Reading the interface between a minibinder and ribosomal protein uL23

The starting design was a 93-residue minibinder that laid two helices against large ribosomal subunit protein uL23 from the Parcubacteria group. All structures and binding outcomes here came from computation, and none from experiment.

Target sequence: MAQIAHNIKRSSQMLIKPHITERASILSEKGAYVFVASERATKRDIAHAVKELYNVTPVKVNVISVPSKRRIGRRGIRGVRPGFKKAIIFLKPGEKIDLG

Starting binder: DYYDILKYIFEDLQEMVEANKENAREAKRKIRELRRQGREEEAEELIDDFQDQVDGLLFLIALFREAAREAGDDDYYEYFSEYDGYEDFENYA

In silico complex, binder last:
């Protein structure tokens, strides 16, 4: 039980959320889904998380890294927007992820 | 409505295109350093990784352009028409 709960928590840390789009019909007709993932996630981490959270095994994962950005605000205060990844998840024809 | 969805996707793609340009510059820098160190296999892995990112981005752009065409939005359809994404990485293949 503790090992299963730990594995689910790790998957949630790697795969943050489905990317918000109502265009699922176009993407899902091509068997593709987009997610936001941790900047530390690998393709393998993301594929594993999708399998654990949605019970499908991706046939392919493409990853686009969005690097962190340094910001200098008013009065010279510095900040950083953290980096993240966008993952494109490809499924077998006919497979779907219910995103809500 | 359909136009609001296109606008949302368009803005998302603009962000990814800018990220891809930055990723290309960083990848080229890392590849040069790896090759200087004789670490050719790691350099080739970075080339493959970047080309794979571009393939994913271009796939999303193609879907966006298809949606724009179906909506009759010529401005959105043409916005990315000249973007190839590889940023001179063709010289590494």
């Amino acid at each position: 039980m503790a090992q299963i709960a730990h594995n689910i928590k790790r998957s949630s840390q790697m795969l943050i959320k489905p990317h918000i789009t109502e265009r699922a019909s176009i993407l899902s007709e091509k068997g593709a889904y987009v997610f936001v993932a941790s900047e530390r996630a690998t393709k393998r981490d993301i594929a594993h998380a999708v399998k654990e959270l949605y019970n499908v095994t991706p046939v392919k994962v493409n990853v686009i890294s969005v690097p962190s950005k340094r910001r200098i605000g008013r009065r010279g205060i510095r900040g950083v927007r953290p980096g993240f990844k966008k993952a494109i998840i490809f499924l077998k024809p006919g497979e779907k992820i219910d995103l809500g | 409505d359909y136009y609001d969805i296109l606008k949302y996707i368009f803005e998302d793609l603009q962000e990814m295109v800018e990220a891809n340009k930055e990723n290309a510059r960083e990848a080229k820098r890392k590849i040069r350093e790896l090759r200087r160190q004789g670490r050719e296999e790691e350099a080739e892995e970075l080339i493959d990784d970047f080309q794979d990112q571009v393939d994913g981005l271009l796939f999303l752009i193609a879907l966006f352009r298809e949606a724009a065409r179906e909506a009759g939005d010529d401005d959105y359809y043409e916005y990315f028409s000249e973007y190839d994404g590889y940023e001179d990485f063709e010289n590494y293949a």

The binder's first helix ran from the target's loop around His19 and Ile20 to the region around Ile64 and Lys86. Its second helix crossed the target's strands at Asn62, Ile88 and Phe90 and reached Leu27 and Lys30 on a target helix. Mutations were always made in the binder, starting from the best design so far, called the baseline.

The first design carried D52L. Asp52, in the second helix, had formed a salt bridge with target Lys43 and hydrogen bonds with target Asn62. Computationally, the mutant compared very unfavorably with the baseline and was dropped. No reliable bound arrangement emerged. Leucine has neither a charge nor side-chain hydrogen-bonding groups, so it probably could not satisfy this polar patch.

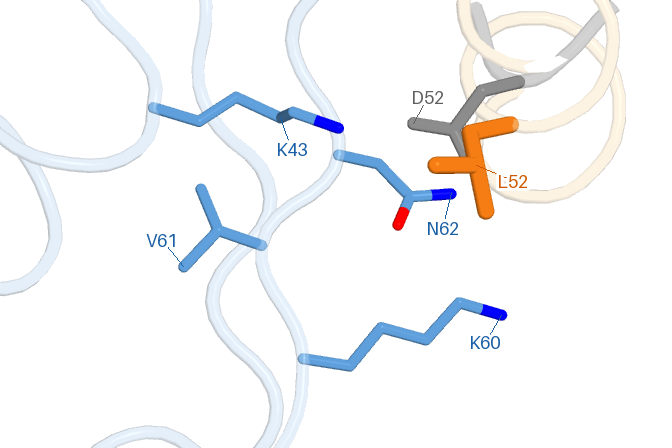
D52L beside target Lys43, Lys60, Val61 and Asn62, with the old side chain gray, the new one orange and the target's residues blue. These views use one predicted model apiece and draw its polar contacts as dashes; the description keeps to bonds found in a majority of the models.

The next design combined Y2F and A19E in the first helix. Tyr2 had grazed target Ile26, and Ala19 had rested on target Val66. With this pair, the binder was expected to bind far less tightly, and the baseline stayed. Its placement was too uncertain to supply contacts that might explain the loss or assign it to either mutation.

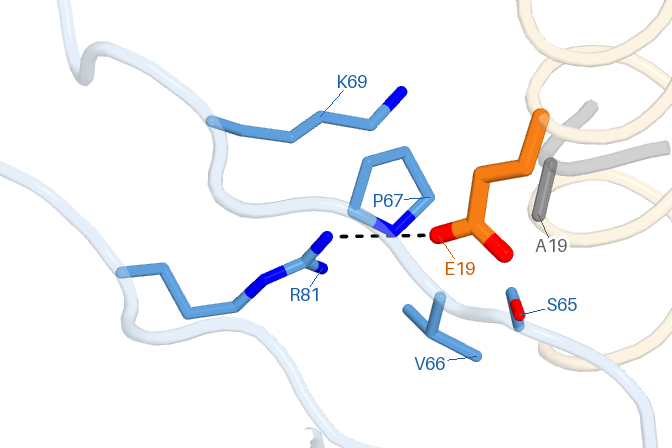
A19E near target Ser65, Val66, Pro67, Lys69 and Arg81.

Y8E and L13I came next. Tyr8 had lain against the target's His19, Ile20 and Thr21, while Leu13 had no lasting partner. This variant was predicted to bind about equally well and was not kept. Neither new side chain held a contact with the target, which suggested that the aromatic ring at position 8 was dispensable.

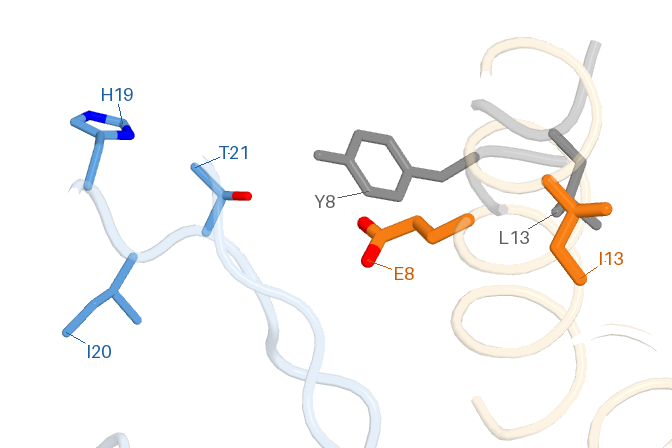
Y8E and L13I, with target His19, Ile20 and Thr21.

Another design made the mutation I5R, replacing a first-helix isoleucine that had touched target Glu22. In the model, it appeared to enhance binding, and it became the baseline. Arg5 lay along the target's Arg23 and Ile26 and hydrogen-bonded to Ser25, while binder Leu6 also reached Ile26. Arginine's long hydrocarbon stem and polar tip plausibly suited this mixed surface.

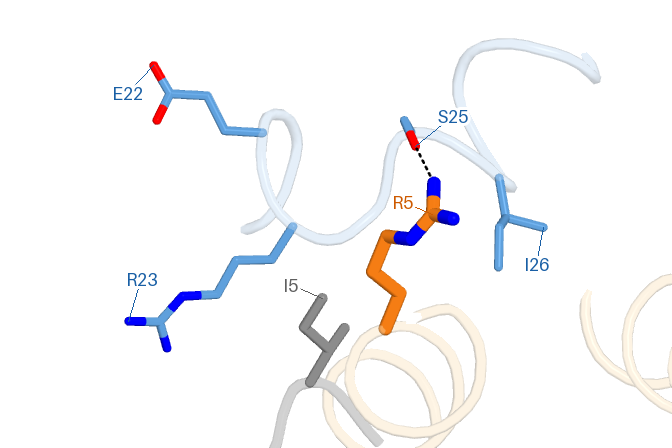
I5R among target Glu22, Arg23, Ser25 and Ile26.

Y8D was then paired with A19E. Tyr8 now touched target Ile20 and Arg23 and hydrogen-bonded to the backbone of His19; Ala19 sat on target Val66. Introduced into the baseline, the pair produced a predicted gain in binding, and both were carried forward. Asp8 had no regular partner, but Glu19 kept the Val66 contact and formed a salt bridge with target Lys86, as binder Asp12 lost its own. The new bridge may have helped, though the mutations were not separated. A19E had also been in a much poorer design, so its effect seemed to depend on the surrounding sequence.

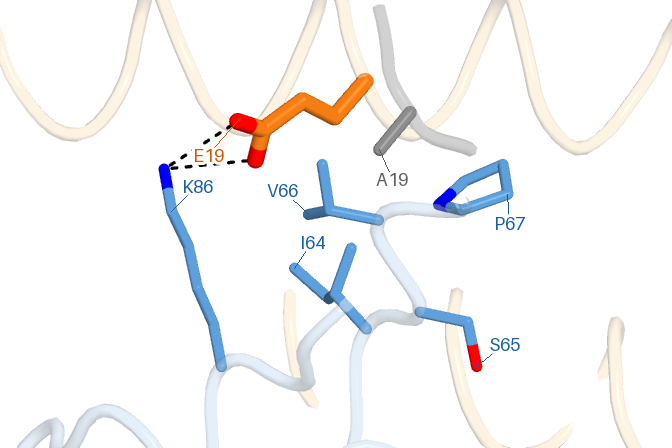
A19E beside target Ile64, Ser65, Val66, Pro67 and Lys86.

The following design carried the reversions R5I and E19A. Arg5 had been resting on target Ile26, and Glu19 on target Val66 and Lys86. Computationally, this binder compared very unfavorably with the baseline and was discarded. Ile5 touched target Arg23 instead, and binder Leu6 and Ile9 also left Ile26. Ala19 retained only Val66, while binder Asp12 resumed its bridge to Lys86. Since Asp8 remained, Y8D alone was apparently insufficient for the earlier gains.

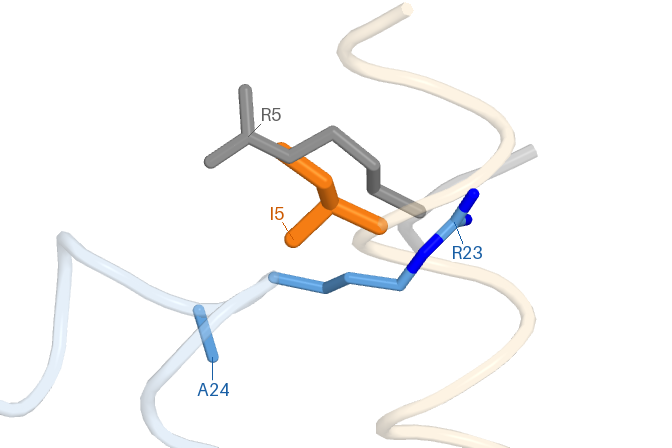
R5I near target Arg23 and Ala24, with the old binder laid onto the new pose.

M16V and E22Q were made together in the first helix. Met16 had nestled among the target's Val34, Ile64 and Lys86, whereas Glu22 had no persistent contact. With these mutations, the binder was expected to bind far less tightly, and neither was kept. The model could not place it with confidence. Short, branched valine may have failed to fill the space that flexible methionine reached, although E22Q could also have contributed.

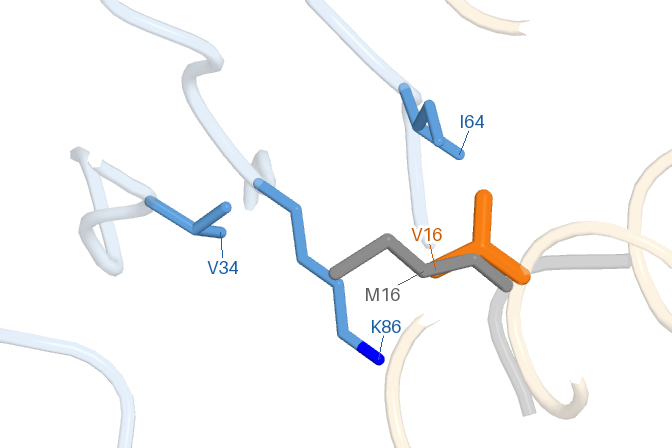
M16V by target Val34, Ile64 and Lys86, with the variant laid onto the earlier design's pose.

I9V shortened a first-helix side chain that had touched the target's Ile26 and Leu27. The variant was predicted to bind worse, so Ile9 stayed. Val9 met target Ile20 instead, and the binder's Tyr2, Arg5 and Leu6 all lost Ile26, which the second helix picked up. Isoleucine's extra carbon seemed to help seat the first helix on this hydrophobic patch.

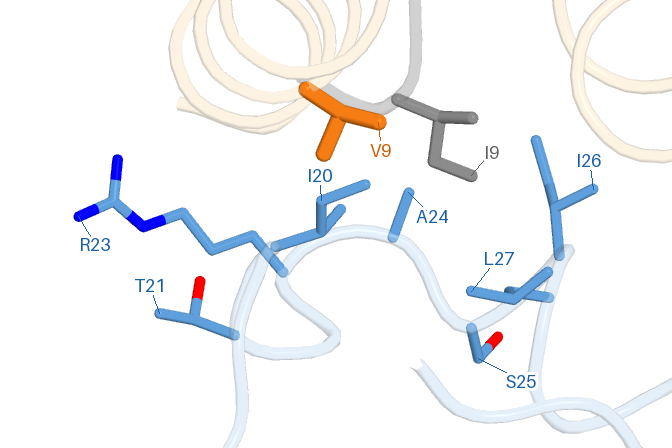
I9V with the target stretch from Ile20 to Leu27.

The next design combined D8H with A67R in the second helix. Asp8 had been free of steady contacts, and Ala67 had only brushed target Ile26 and Lys30. In the model, the pair appeared to impair binding and was set aside. His8 found no partner. Arg67 reached Ile26, but the binder's Arg5, Leu6 and Ile9 lost it, so the larger residue may have displaced the first helix.

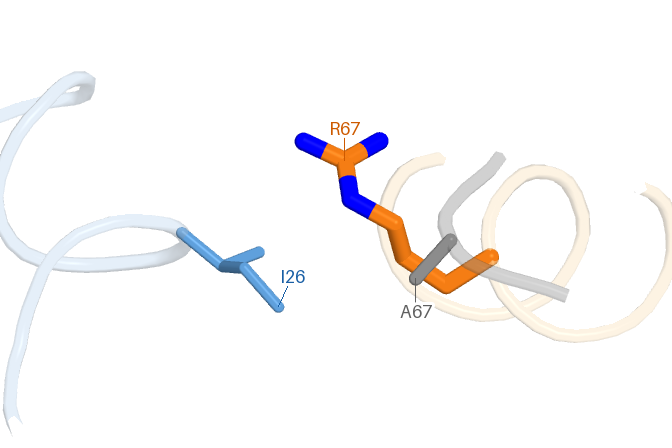
A67R at target Ile26, with the old binder laid onto the new pose.

E19S was tried with L57I. Glu19 had touched target Val66 and bridged to Lys86, and Leu57, in the second helix, had touched target Ile64. Introduced into the baseline, they produced a predicted loss in binding and were not retained. Ile57 preserved its contact, but Ser19 only skimmed the target's Ser65 to Pro67, and binder Met16 lost Val34. Losing glutamate's reach and charge was a plausible cause, even though binder Asp12 took over the bridge; L57I could not be excluded.

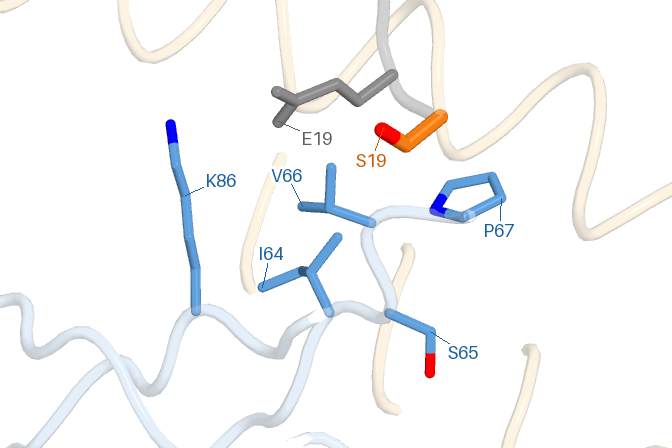
E19S near target Ile64, Ser65, Val66, Pro67 and Lys86.

E66D and A67Y changed neighbors in the second helix. Glu66 had made a salt bridge with target Lys30, and Ala67 had lightly touched Ile26 and Lys30. Computationally, this binder compared very unfavorably with the baseline, which stood. Asp66 lost the bridge, presumably because it was too short. Tyr67 met Ile26, and again the binder's Arg5, Leu6 and Ile9 lost that residue. Either change could have been costly.

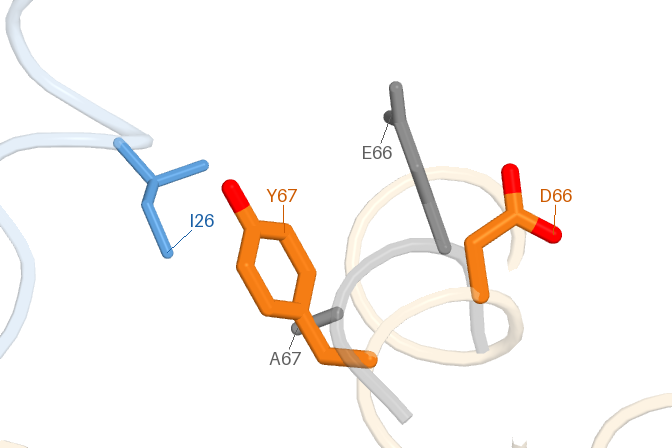
A67Y and E66D, with target Ile26 and the old binder laid onto the new pose.

Another second-helix design carried L57G and E66V. Leu57 had leaned on target Ile64, and Glu66 had paired with target Lys30. With both mutations, the binder was expected to bind far less tightly, and they were dropped. No dependable complex was found. Glycine removes a hydrophobic side chain and tends to destabilize helices, while valine cannot form a salt bridge, so both were suspects.

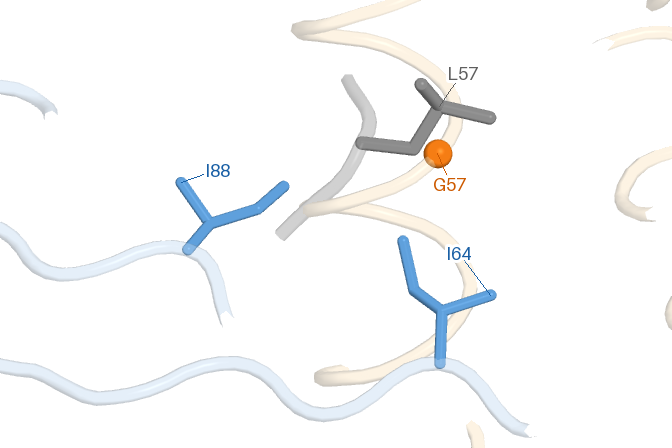
L57G beside target Ile64 and Ile88.

L63I altered the shape of a second-helix residue that had lain against target Lys30. The variant was predicted to bind the target less well, and Leu63 stayed. Ile63 kept Lys30 and added target Ile26, but the binder's Tyr2, Arg5 and Leu6 came away from Ile26. Branching closer to the backbone may have shifted how the helices sat. A new contact had again come with the loss of others.

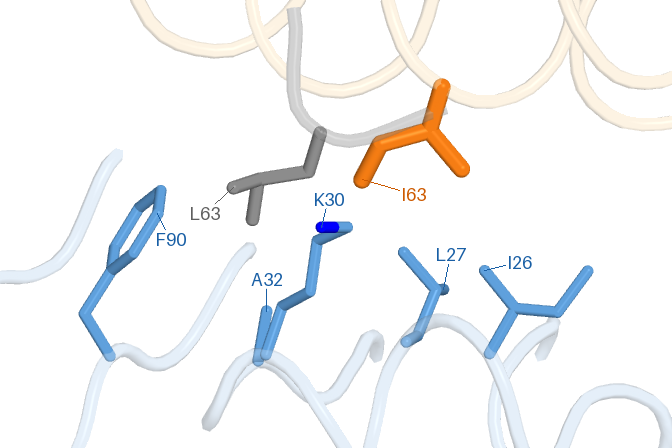
L63I among target Ile26, Leu27, Lys30, Ala32 and Phe90.

N20V and D55E changed one residue in each helix; neither Asn20 nor Asp55 had held a steady contact. In the model, the pair appeared to enhance binding, and this design became the baseline. Val20 settled against target Ile64, which binder Leu57 no longer touched. Glu55 took over the salt bridge to target Lys60 from binder Asp52 and hydrogen-bonded to Asn62, while Asp52 gained a hydrogen bond to the backbone of target Val63. A hydrophobic group beside isoleucine and a longer acid beside lysine both made chemical sense, but their shares of the gain were unknown.

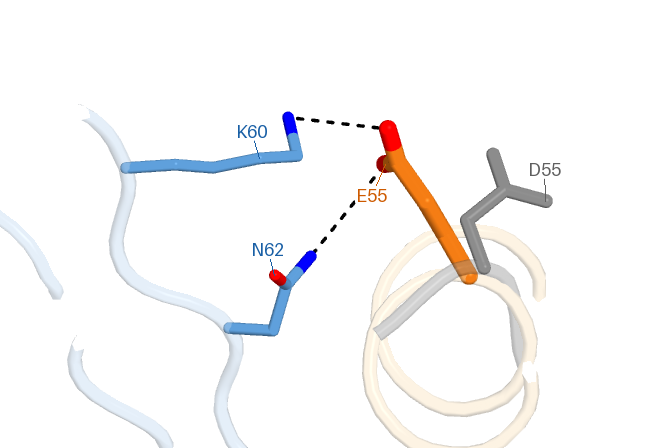
D55E with target Lys60 and Asn62.

Y2F was then combined with D8Q. Tyr2 had rested on target Ile26, and Asp8 had no lasting partner. Introduced into the baseline, the mutations produced no clear change in predicted binding and were not adopted. Phe2 kept the Ile26 contact and Gln8 made none, suggesting that neither the hydroxyl at position 2 nor the charge at position 8 mattered much here.

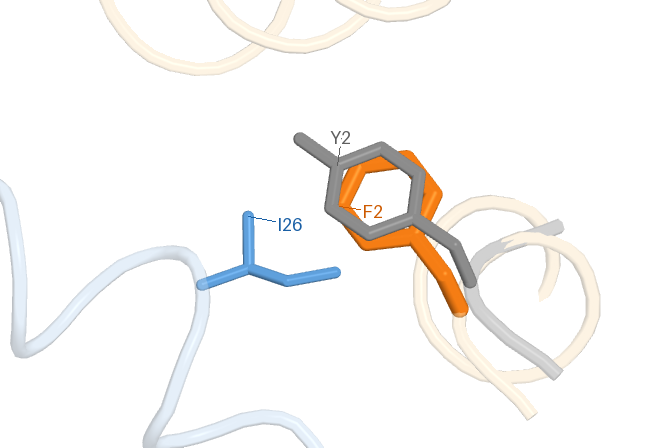
Y2F against target Ile26.

F59G and A67L both lay in the second helix. Phe59 had covered target Lys60 and Phe90, and Ala67 had grazed target Ile26 and Lys30. Computationally, the binder carrying them bound comparably to the baseline, which was retained. Gly59 scarcely reached Phe90, though binder Leu60 now touched it. Leu67 contacted the target's Ile26, Leu27 and Lys30, and binder Arg5 and Ile9 kept Ile26, although Leu6 lost it. Gains and losses may have cancelled, so neither mutation was shown to be neutral alone.

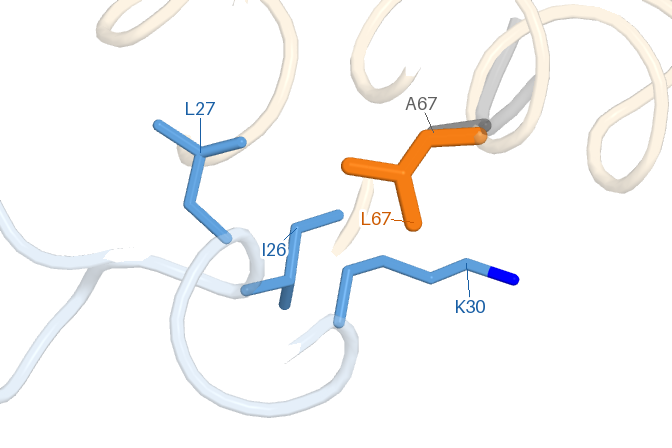
A67L beside target Ile26, Leu27 and Lys30.

The best design overall carried I5R, Y8D, A19E, N20V and D55E. It was predicted to bind far better than the starting design, with a confidently modelled interface.

Final binder: DYYDRLKDIFEDLQEMVEEVKENAREAKRKIRELRRQGREEEAEELIDDFQDQVEGLLFLIALFREAAREAGDDDYYEYFSEYDGYEDFENYA

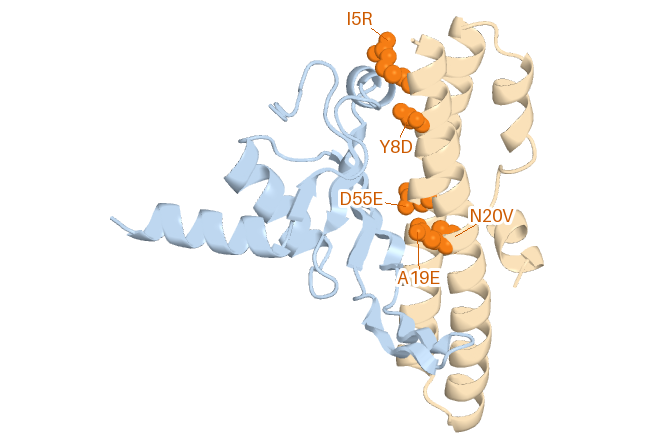
The whole final complex, with the target pale blue, the binder pale orange and the side chains that differ from the start as orange spheres.

For this target, the predictions favored hydrophobic contact in two main places. The target's Ile26 and Leu27 suited an aromatic ring at binder position 2, together with Arg5, Leu6 and Ile9. The surface around target Ile64 suited long, flexible Met16 and compact Val20, with binder Phe59 and Leu60 covering target Phe90 and Ile88 nearby. Around these patches, the favored design met the target's lysines with acids: Asp52 for Lys43, Glu55 for Lys60, Glu15 and Glu19 for Lys86, and Glu66 and Glu70 for Lys30. Asp52 and Glu55 also hydrogen-bonded to target Asn62. Binder position 8 needed no steady contact.

The predictions argued against leucine at binder position 52, valine at 9 and isoleucine at 63. Less directly, because these came in pairs, they argued against shortening Met16, Glu19 or Glu66, glycine at 57, and arginine or tyrosine at 67. Above all, they favored keeping the first helix seated on target Ile26, with acids long enough to reach the surrounding lysines.